Researcher: The target is the Stress responsive A/B Barrel Domain from Eubacteriales.

Target sequence: MVRHVIIWDLKEGLTDRESVKAEIKQKLEALAGVVPGLAEIHVYTDLLDSSKGDLMLDSLFESREALAGYQIHPEHLKAAEVVRGAASHRSCADIEI

Starting nanobody: QVQLQESGGGLVQPGGSLRLSCAASGFISNIHADYWVRQAPEKGLEWVSTIYWRGGSKYYKDSVKGRFTVSRDNAKNTLYLQMNSLKPEDAAQYYCATLDEDEVGQPLYRGQGTQVTVSS

This is the structural model for those sequences.
């Protein structure tokens, strides 16, 4: 199985940051049951003060193939457009477990 | 900025073969992966294949494994899809695509597509 983790920083000066975080969480978590081979997906919006970042995606895929197809899935692309409007930085780690 | 142009589509009989090409221009060095996707009439966009730049790992949708081969010629800045044993279900507009995986929101670059038609 493959774990796909993303940490985002949000842009400075966003209007209604909590609403933006909630929208990103809703759209990404809605991929559950839609994207082939996506076993688990969670977006965390209330990160502890020790964090460097504003949002965290923690997702689990059945295979490297499932992750490879996820990136360009139409519903993921829609969610990614919301992130593009709101985020200023992205870090990614993929591990096999 | 990456610009993509697909070619090589056409009409073939079931069991036939086609080779699609995707010519890329722009800054290829900041791209981590290239994709083939397809869209049949009145259907959503469907993932077909991924090739990663680093390491060259290749991945395929299950229904095309063993029939399709993705490859990349970096000297020509060209992505290929060799399609063998074509079936009516493979008929679609085929696009090469790339995500800028270093950019937030991973903007998608996609060409205009090339049509593959499979009929007896």
């Amino acid at each position: 199985m493959v774990r796909h983790v993303i940490i985002w920083d949000l842009k400075e000066g966003l209007t209604d940051r909590e609403s933006v975080k909630a929208e990103i969480k809703q759209k990404l978590e809605a991929l559950a049951g839609v994207v082939p081979g996506l076993a688990e997906i969670h977006v965390y919006t209330d990160l502890l003060d020790s964090s460097k970042g504003d949002l965290m995606l923690d997702s689990l895929f059945e295979s490297r193939e499932a992750l490879a197809g996820y990136q360009i899935h139409p519903e993921h692309l829609k969610a990614a457009e919301v992130v593009r409007g709101a985020a200023s930085h992205r870090s990614c780690a993929d591990i096999e477990i | 900025q990456v610009q993509l142009q697909e070619s090589g589509g056409g009409l073939v009989q079931p069991g036939g073969s086609l080779r699609l090409s995707c010519a890329a221009s722009g800054f290829i060095s900041n791209i981590h992966a290239d994709y083939w996707v397809r869209q049949a009439p009145e259907k959503g966009l469907e993932w077909v294949s991924t090739i990663y730049w680093r390491g060259g790992s290749k991945y395929y949708k299950d229904s095309v494994k063993g029939r399709f081969t993705v490859s990349r010629d970096n000297a020509k800045n060209t992505l290929y899809l060799q399609m063998n044993s074509l079936k009516p279900e493979d008929a679609a507009q085929y696009y090469c695509a790339t995500l800028d995986e270093d950019e937030v929101g991973q903007p998608l670059y996609r060409g205009q597509g090339t049509q593959v038609t499979v009929s007896s």

Modeller: Every structure and outcome here comes from prediction rather than measurement.

Researcher: How does the first candidate, Y35I with P107Y, compare with the starting reference?

Modeller: It is predicted to be deleterious, so the reference stands. In CDR1, Tyr35 rests against target Gln71 and Ile72, whereas isoleucine only grazes Ile72. In CDR3, Tyr107 keeps proline's contact with target Arg84 and adds a hydrogen bond. Other packing on target Ala68 and Ile72 is lost, which may outweigh new bonds to target Arg90, but neither substitution is isolated.

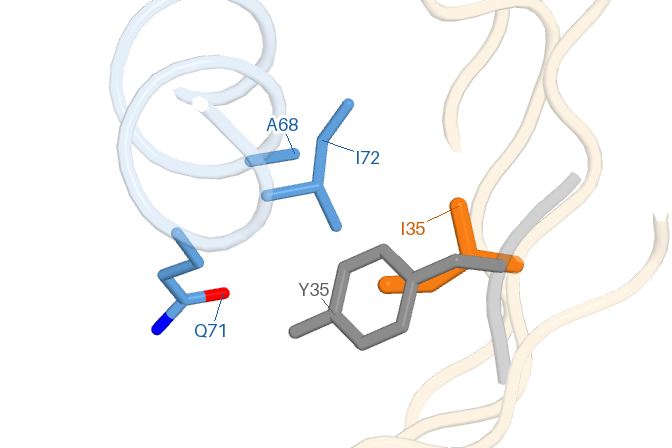
Y35I near target Ala68, Gln71 and Ile72, with the old side chain gray, the new one orange and target residues blue. The close-ups each come from a single predicted structure, whose polar contacts are dashed; the description keeps to bonds found in a majority of the models.

Researcher: What about T50V with D100I?

Modeller: The pair is predicted to be beneficial and becomes the reference. In CDR2, Thr50 hydrogen-bonds to the backbone of target Ala68, while valine just brushes that residue. Binder Tyr35 now bonds to that backbone instead, and binder Tyr59 gains a hydrogen bond to target Arg64. Position 100 in CDR3 has no stable target contact either way. The rearranged bonds may explain the gain, though the credit cannot be divided.

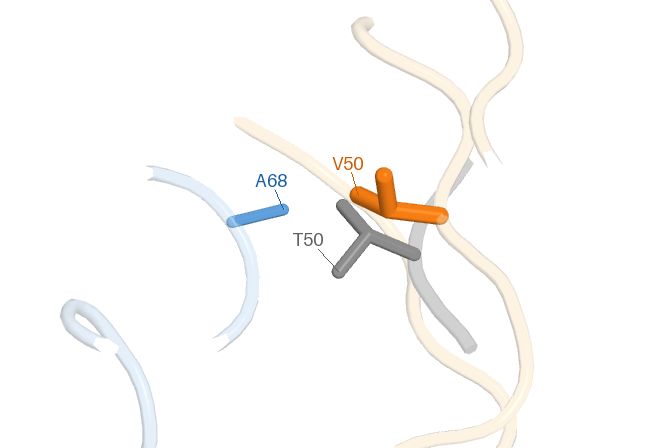
T50V beside target Ala68.

Researcher: And Y35S with E103Y?

Modeller: This candidate is predicted to be strongly deleterious. In the reference, Tyr35 hydrogen-bonds to target Ala68 and Gln71, and Glu103 in CDR3 pairs backbone to backbone with target Arg90. The candidate cannot be placed reliably on the target, so there are no new contacts to interpret.

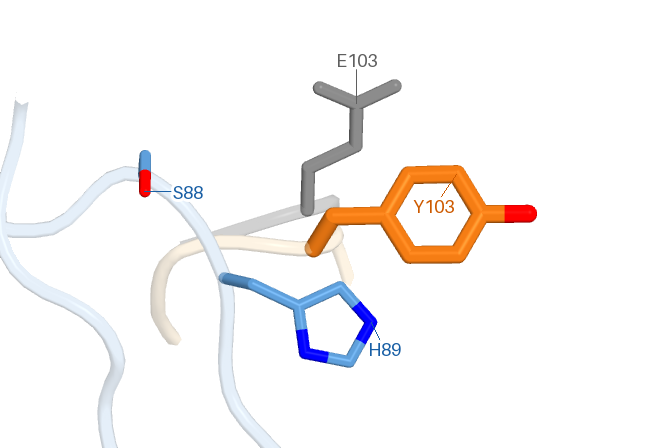
E103Y with target Ser88 and His89.

Researcher: What does V50W do?

Modeller: It is predicted to be strongly deleterious. Tryptophan lies against target Arg64 and Ala68, reaching further than valine, but the binder's framework Trp47 loses contact with Ala68. The large ring may crowd its neighbours on this helix.

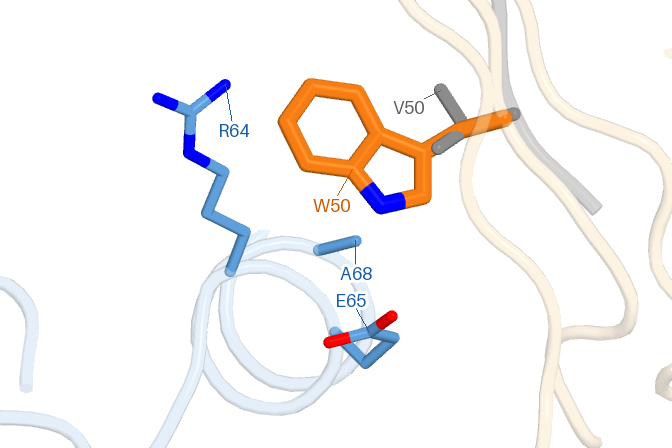
V50W with target Arg64, Glu65 and Ala68.

Researcher: How does Y35L fare alone?

Modeller: Leucine is predicted to be strongly deleterious. It retains packing on target Ile72 but loses tyrosine's contact with Ala68 and its hydrogen bonds to the Ala68 backbone and Gln71. Hydrophobic contact alone appears insufficient here.

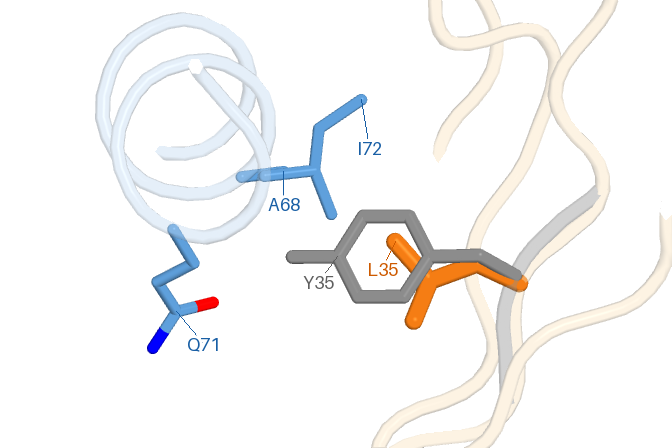
Y35L beside target Ala68, Gln71 and Ile72.

Researcher: What about Y35F with D102P?

Modeller: Together they are predicted to be strongly deleterious. Phenylalanine still sits against target Ala68 and Ile72 but lacks the hydrogen-bonding hydroxyl. In CDR3, proline removes Asp102's salt bridge to target Arg84. Either loss could matter.

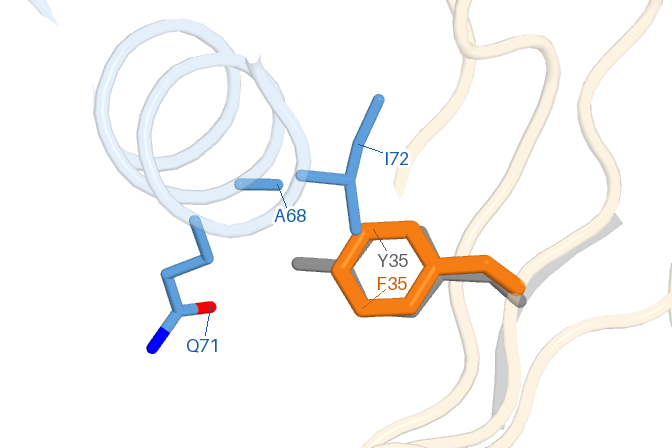
Y35F beside target Ala68, Gln71 and Ile72.

Researcher: And D102P by itself?

Modeller: That too is predicted to be strongly deleterious. The bridge to target Arg84 disappears, as does one between binder Glu101 and target Arg90. Lost charge, a constrained loop backbone or both may be responsible. The previous candidate therefore cannot tell us what Y35F costs.

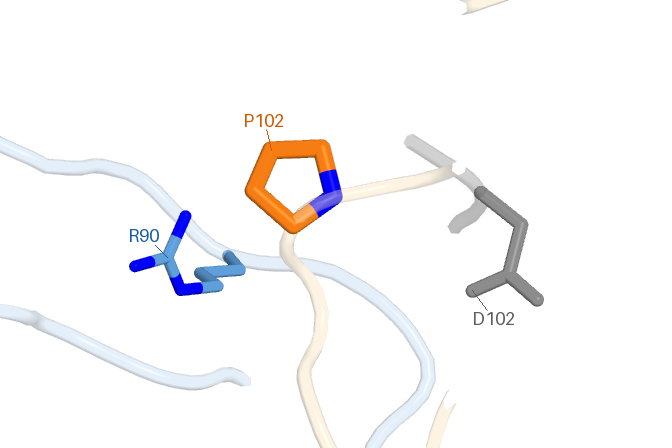
D102P near target Arg90, with the old binder laid onto the new pose.

Researcher: What happens with I28T?

Modeller: It is predicted to be neutral and is not kept. Neither side chain at this CDR1 position makes a lasting target contact, which fits that result.

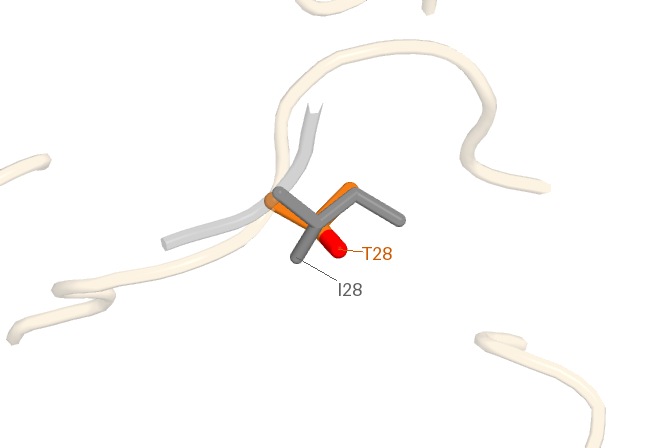
I28T, with no target residue close enough to draw.

Researcher: How about Q106Y?

Modeller: This substitution is predicted to be beneficial, and joins T50V and D100I in the reference. Gln106 in CDR3 only lies against target Arg90; tyrosine keeps that packing and adds a hydrogen bond. An aromatic ring with a polar tip suits arginine, which may offset losing binder Glu101's salt bridge to Arg90 and binder Leu99's contact with target Gln71.

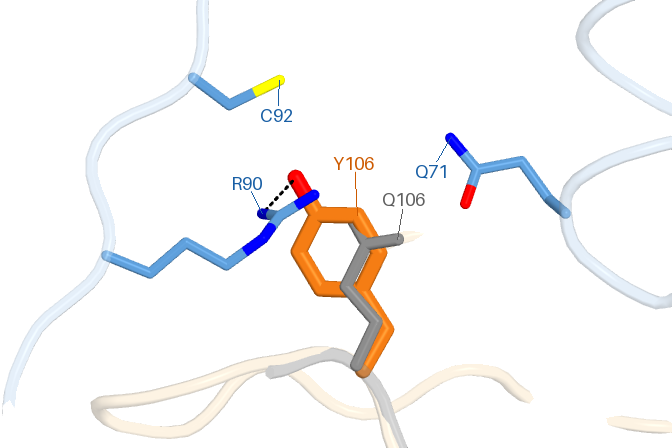
Q106Y with target Gln71, Arg90 and Cys92.

Researcher: What comes of Y35R with Y59R?

Modeller: The combination is predicted to be strongly deleterious, and no trustworthy binding arrangement emerges. Besides Tyr35, it replaces Tyr59 in CDR2, which hydrogen-bonds to target Arg64 and packs against Arg64 and Glu65. Positive charge near Arg64 could be unfavorable, but the two effects cannot be separated.

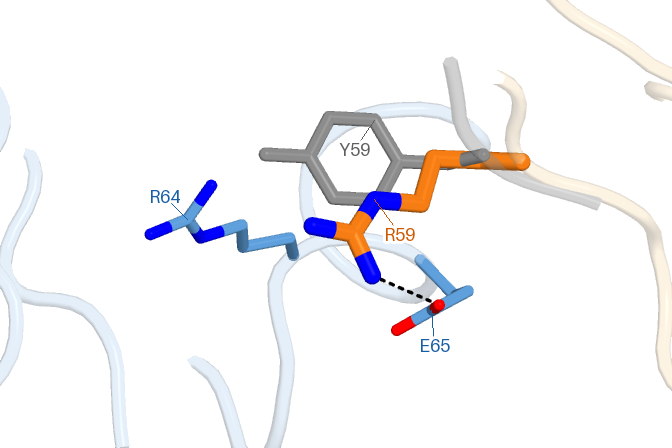
Y59R beside target Arg64 and Glu65.

Researcher: And E101D?

Modeller: The shorter acid is predicted to be beneficial and enters the reference. Neither residue at this CDR3 position touches the target consistently in this background, so the contacts do not explain the gain.

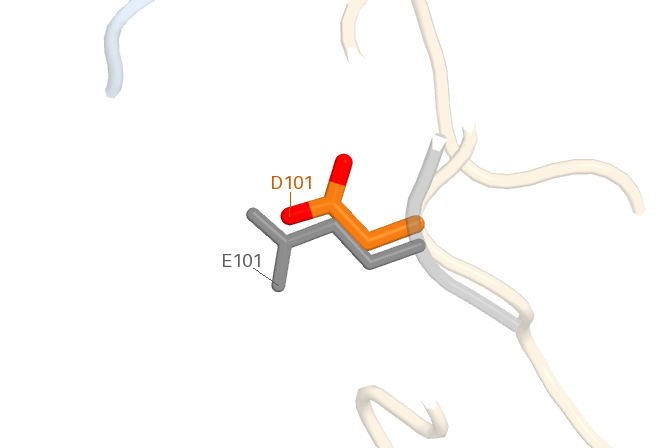
E101D, with no target residue near enough to show.

Researcher: How does Y35M with P107D compare?

Modeller: It is predicted to be strongly deleterious, with no dependable pose. Methionine cannot supply Tyr35's hydrogen bond to the target's Ala68 backbone, and aspartate replaces a proline that rests on target Arg84 and may shape the loop. Both explanations remain tentative.

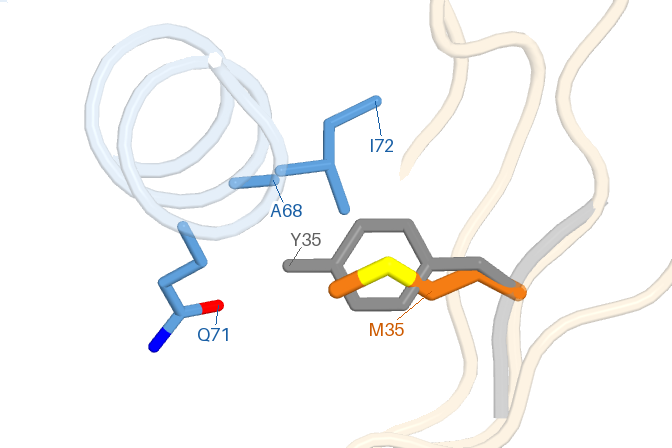
Y35M with target Ala68, Gln71 and Ile72.

Researcher: What about Y35L with L108V?

Modeller: These substitutions are predicted to be strongly deleterious. Leu35 loses the hydrogen bond and only skims target Ala68 and Ile72. In CDR3, Leu108 spans target Ile72 and Leu77, while valine reaches only Leu77. Binder Leu99 also leaves Ile72, so this patch seems less well covered, although binder Val37 gains contact there.

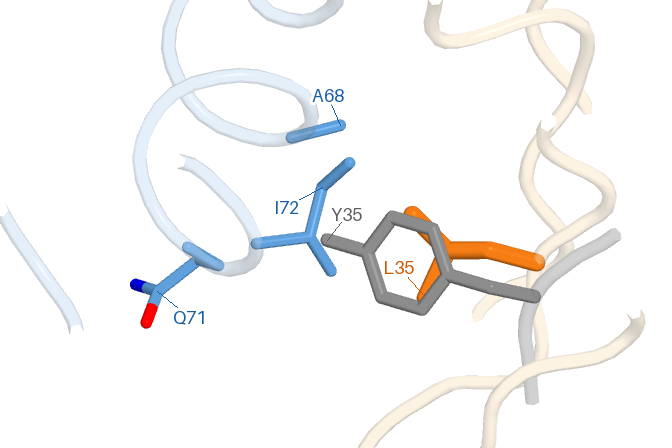
Y35L near target Ala68, Gln71 and Ile72.

Researcher: And Y106Q with L108I?

Modeller: This pair is predicted to be strongly deleterious. Returning to glutamine keeps the packing on target Arg90 but drops the hydrogen bond. Ile108 loses target Leu77 and hardly meets Ile72, suggesting that side-chain shape matters, though its share is not isolated. New hydrogen bonds from binder Tyr35 and Tyr52 to target Gln71 apparently do not compensate.

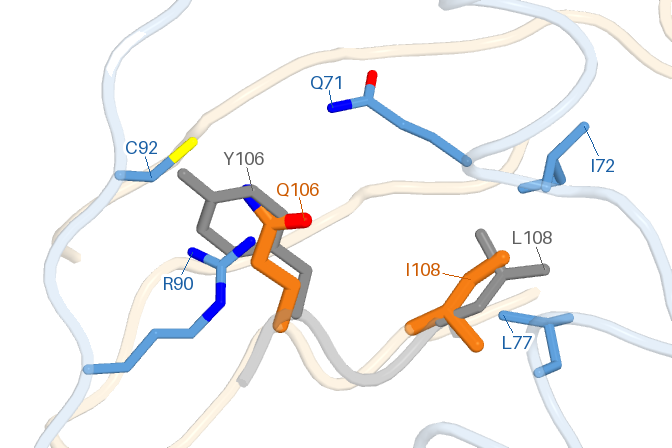
Y106Q and L108I with target Gln71, Ile72, Leu77, Arg90 and Cys92.

Researcher: What does Y35F with Y52N give?

Modeller: The candidate is predicted to be strongly deleterious. Phe35 preserves packing on target Ala68 and Ile72 without the backbone hydrogen bond. In CDR2, Asn52 loses tyrosine's faint contact with Ala68, and binder Trp47 also loses Ala68. The missing hydroxyl is a plausible cause, but Y52N may contribute.

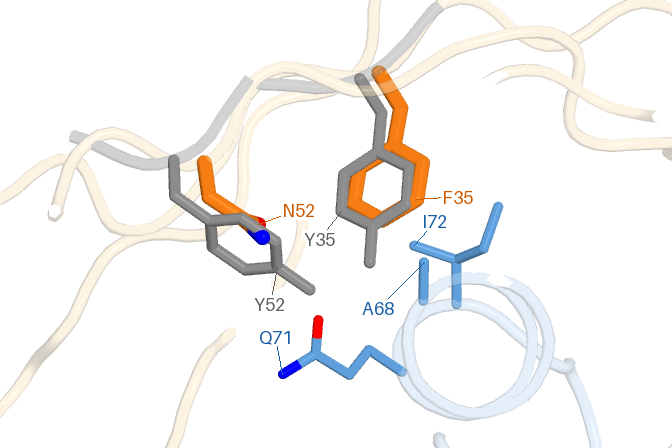
Y35F and Y52N with target Ala68, Gln71 and Ile72.

Researcher: How does E103D fare?

Modeller: It is predicted to be neutral, so the reference keeps Glu103. Both acids make the same backbone hydrogen bond with target Arg90, which probably explains why side-chain length matters little.

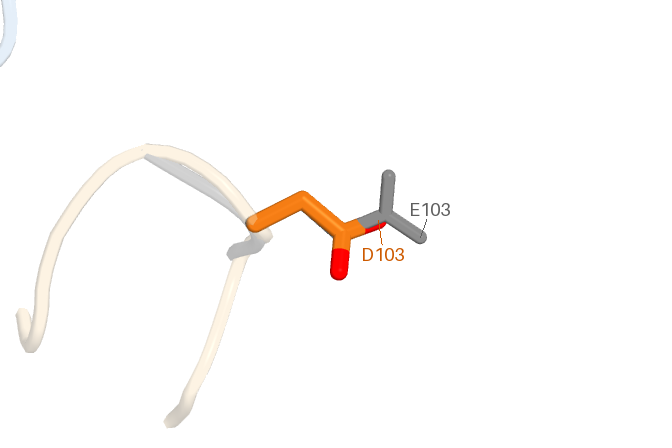
E103D, with no target residue close enough to draw.

Researcher: And Y35W with Y52I?

Modeller: Together these are predicted to be strongly deleterious. Trp35 lies against target Gln71 and Ile72 but gives up tyrosine's packing and hydrogen bond at Ala68. Ile52 loses the light touch on Ala68, while binder Trp47 and Leu99 lose Ala68 and Ile72 respectively. The larger ring may fit poorly, though it is not tested alone.

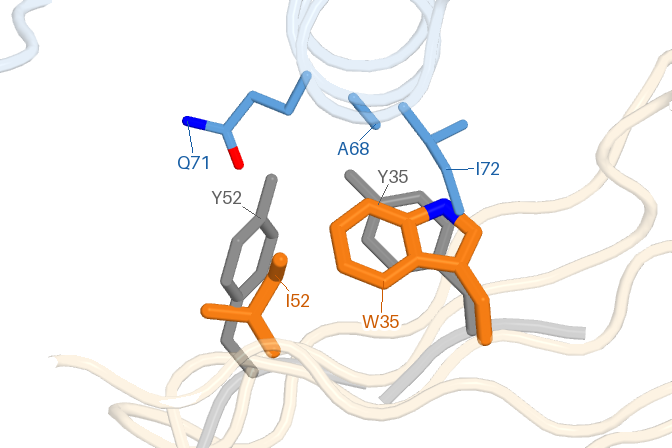
Y35W and Y52I with target Ala68, Gln71 and Ile72.

Researcher: Which design comes out best overall?

Modeller: The reference carrying T50V, D100I, E101D and Q106Y. Relative to the start, this set is predicted to be strongly beneficial, and its interface is modelled with confidence.

Final nanobody: QVQLQESGGGLVQPGGSLRLSCAASGFISNIHADYWVRQAPEKGLEWVSVIYWRGGSKYYKDSVKGRFTVSRDNAKNTLYLQMNSLKPEDAAQYYCATLIDDEVGYPLYRGQGTQVTVSS

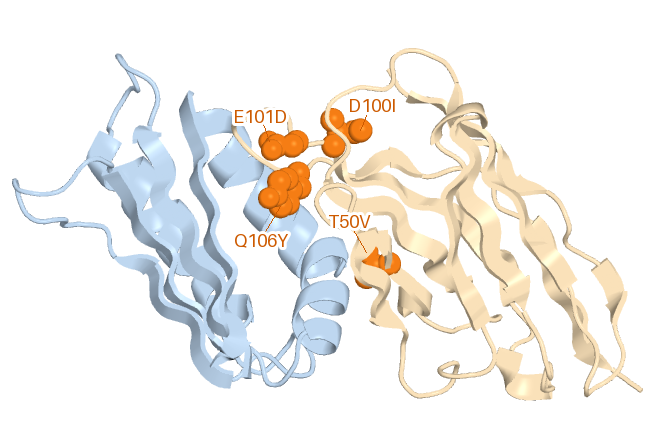
The final complex, with the target pale blue, the binder pale orange and side chains that differ from the start as orange spheres.

Researcher: What does this target want from a binder?

Modeller: Along the target's helical surface, the predictions favor close packing with well-placed hydrogen bonds. Binder Tyr35 supplies a ring against target Ala68 and Ile72 and a hydroxyl for the Ala68 backbone. Binder Trp47, Leu99 and Leu108 also cover Ile72, with Leu108 reaching target Leu77. Binder Tyr59 hydrogen-bonds to target Arg64, and binder Lys65 pairs with target Glu65.

In CDR3, they favor acidic Asp102 and Pro107 against target Arg84, hydrophobic Val104 against target Ala87 and Ser88, and Tyr106 and the backbone of residue 103 bonding to target Arg90. Binder Val50 with Ile100, and Asp101, are favored despite little direct contact.

They argue against replacing Tyr35, or placing tryptophan at 50 or proline at 102. Valine or isoleucine at 108 also looks unfavorable, although that evidence comes only from paired substitutions.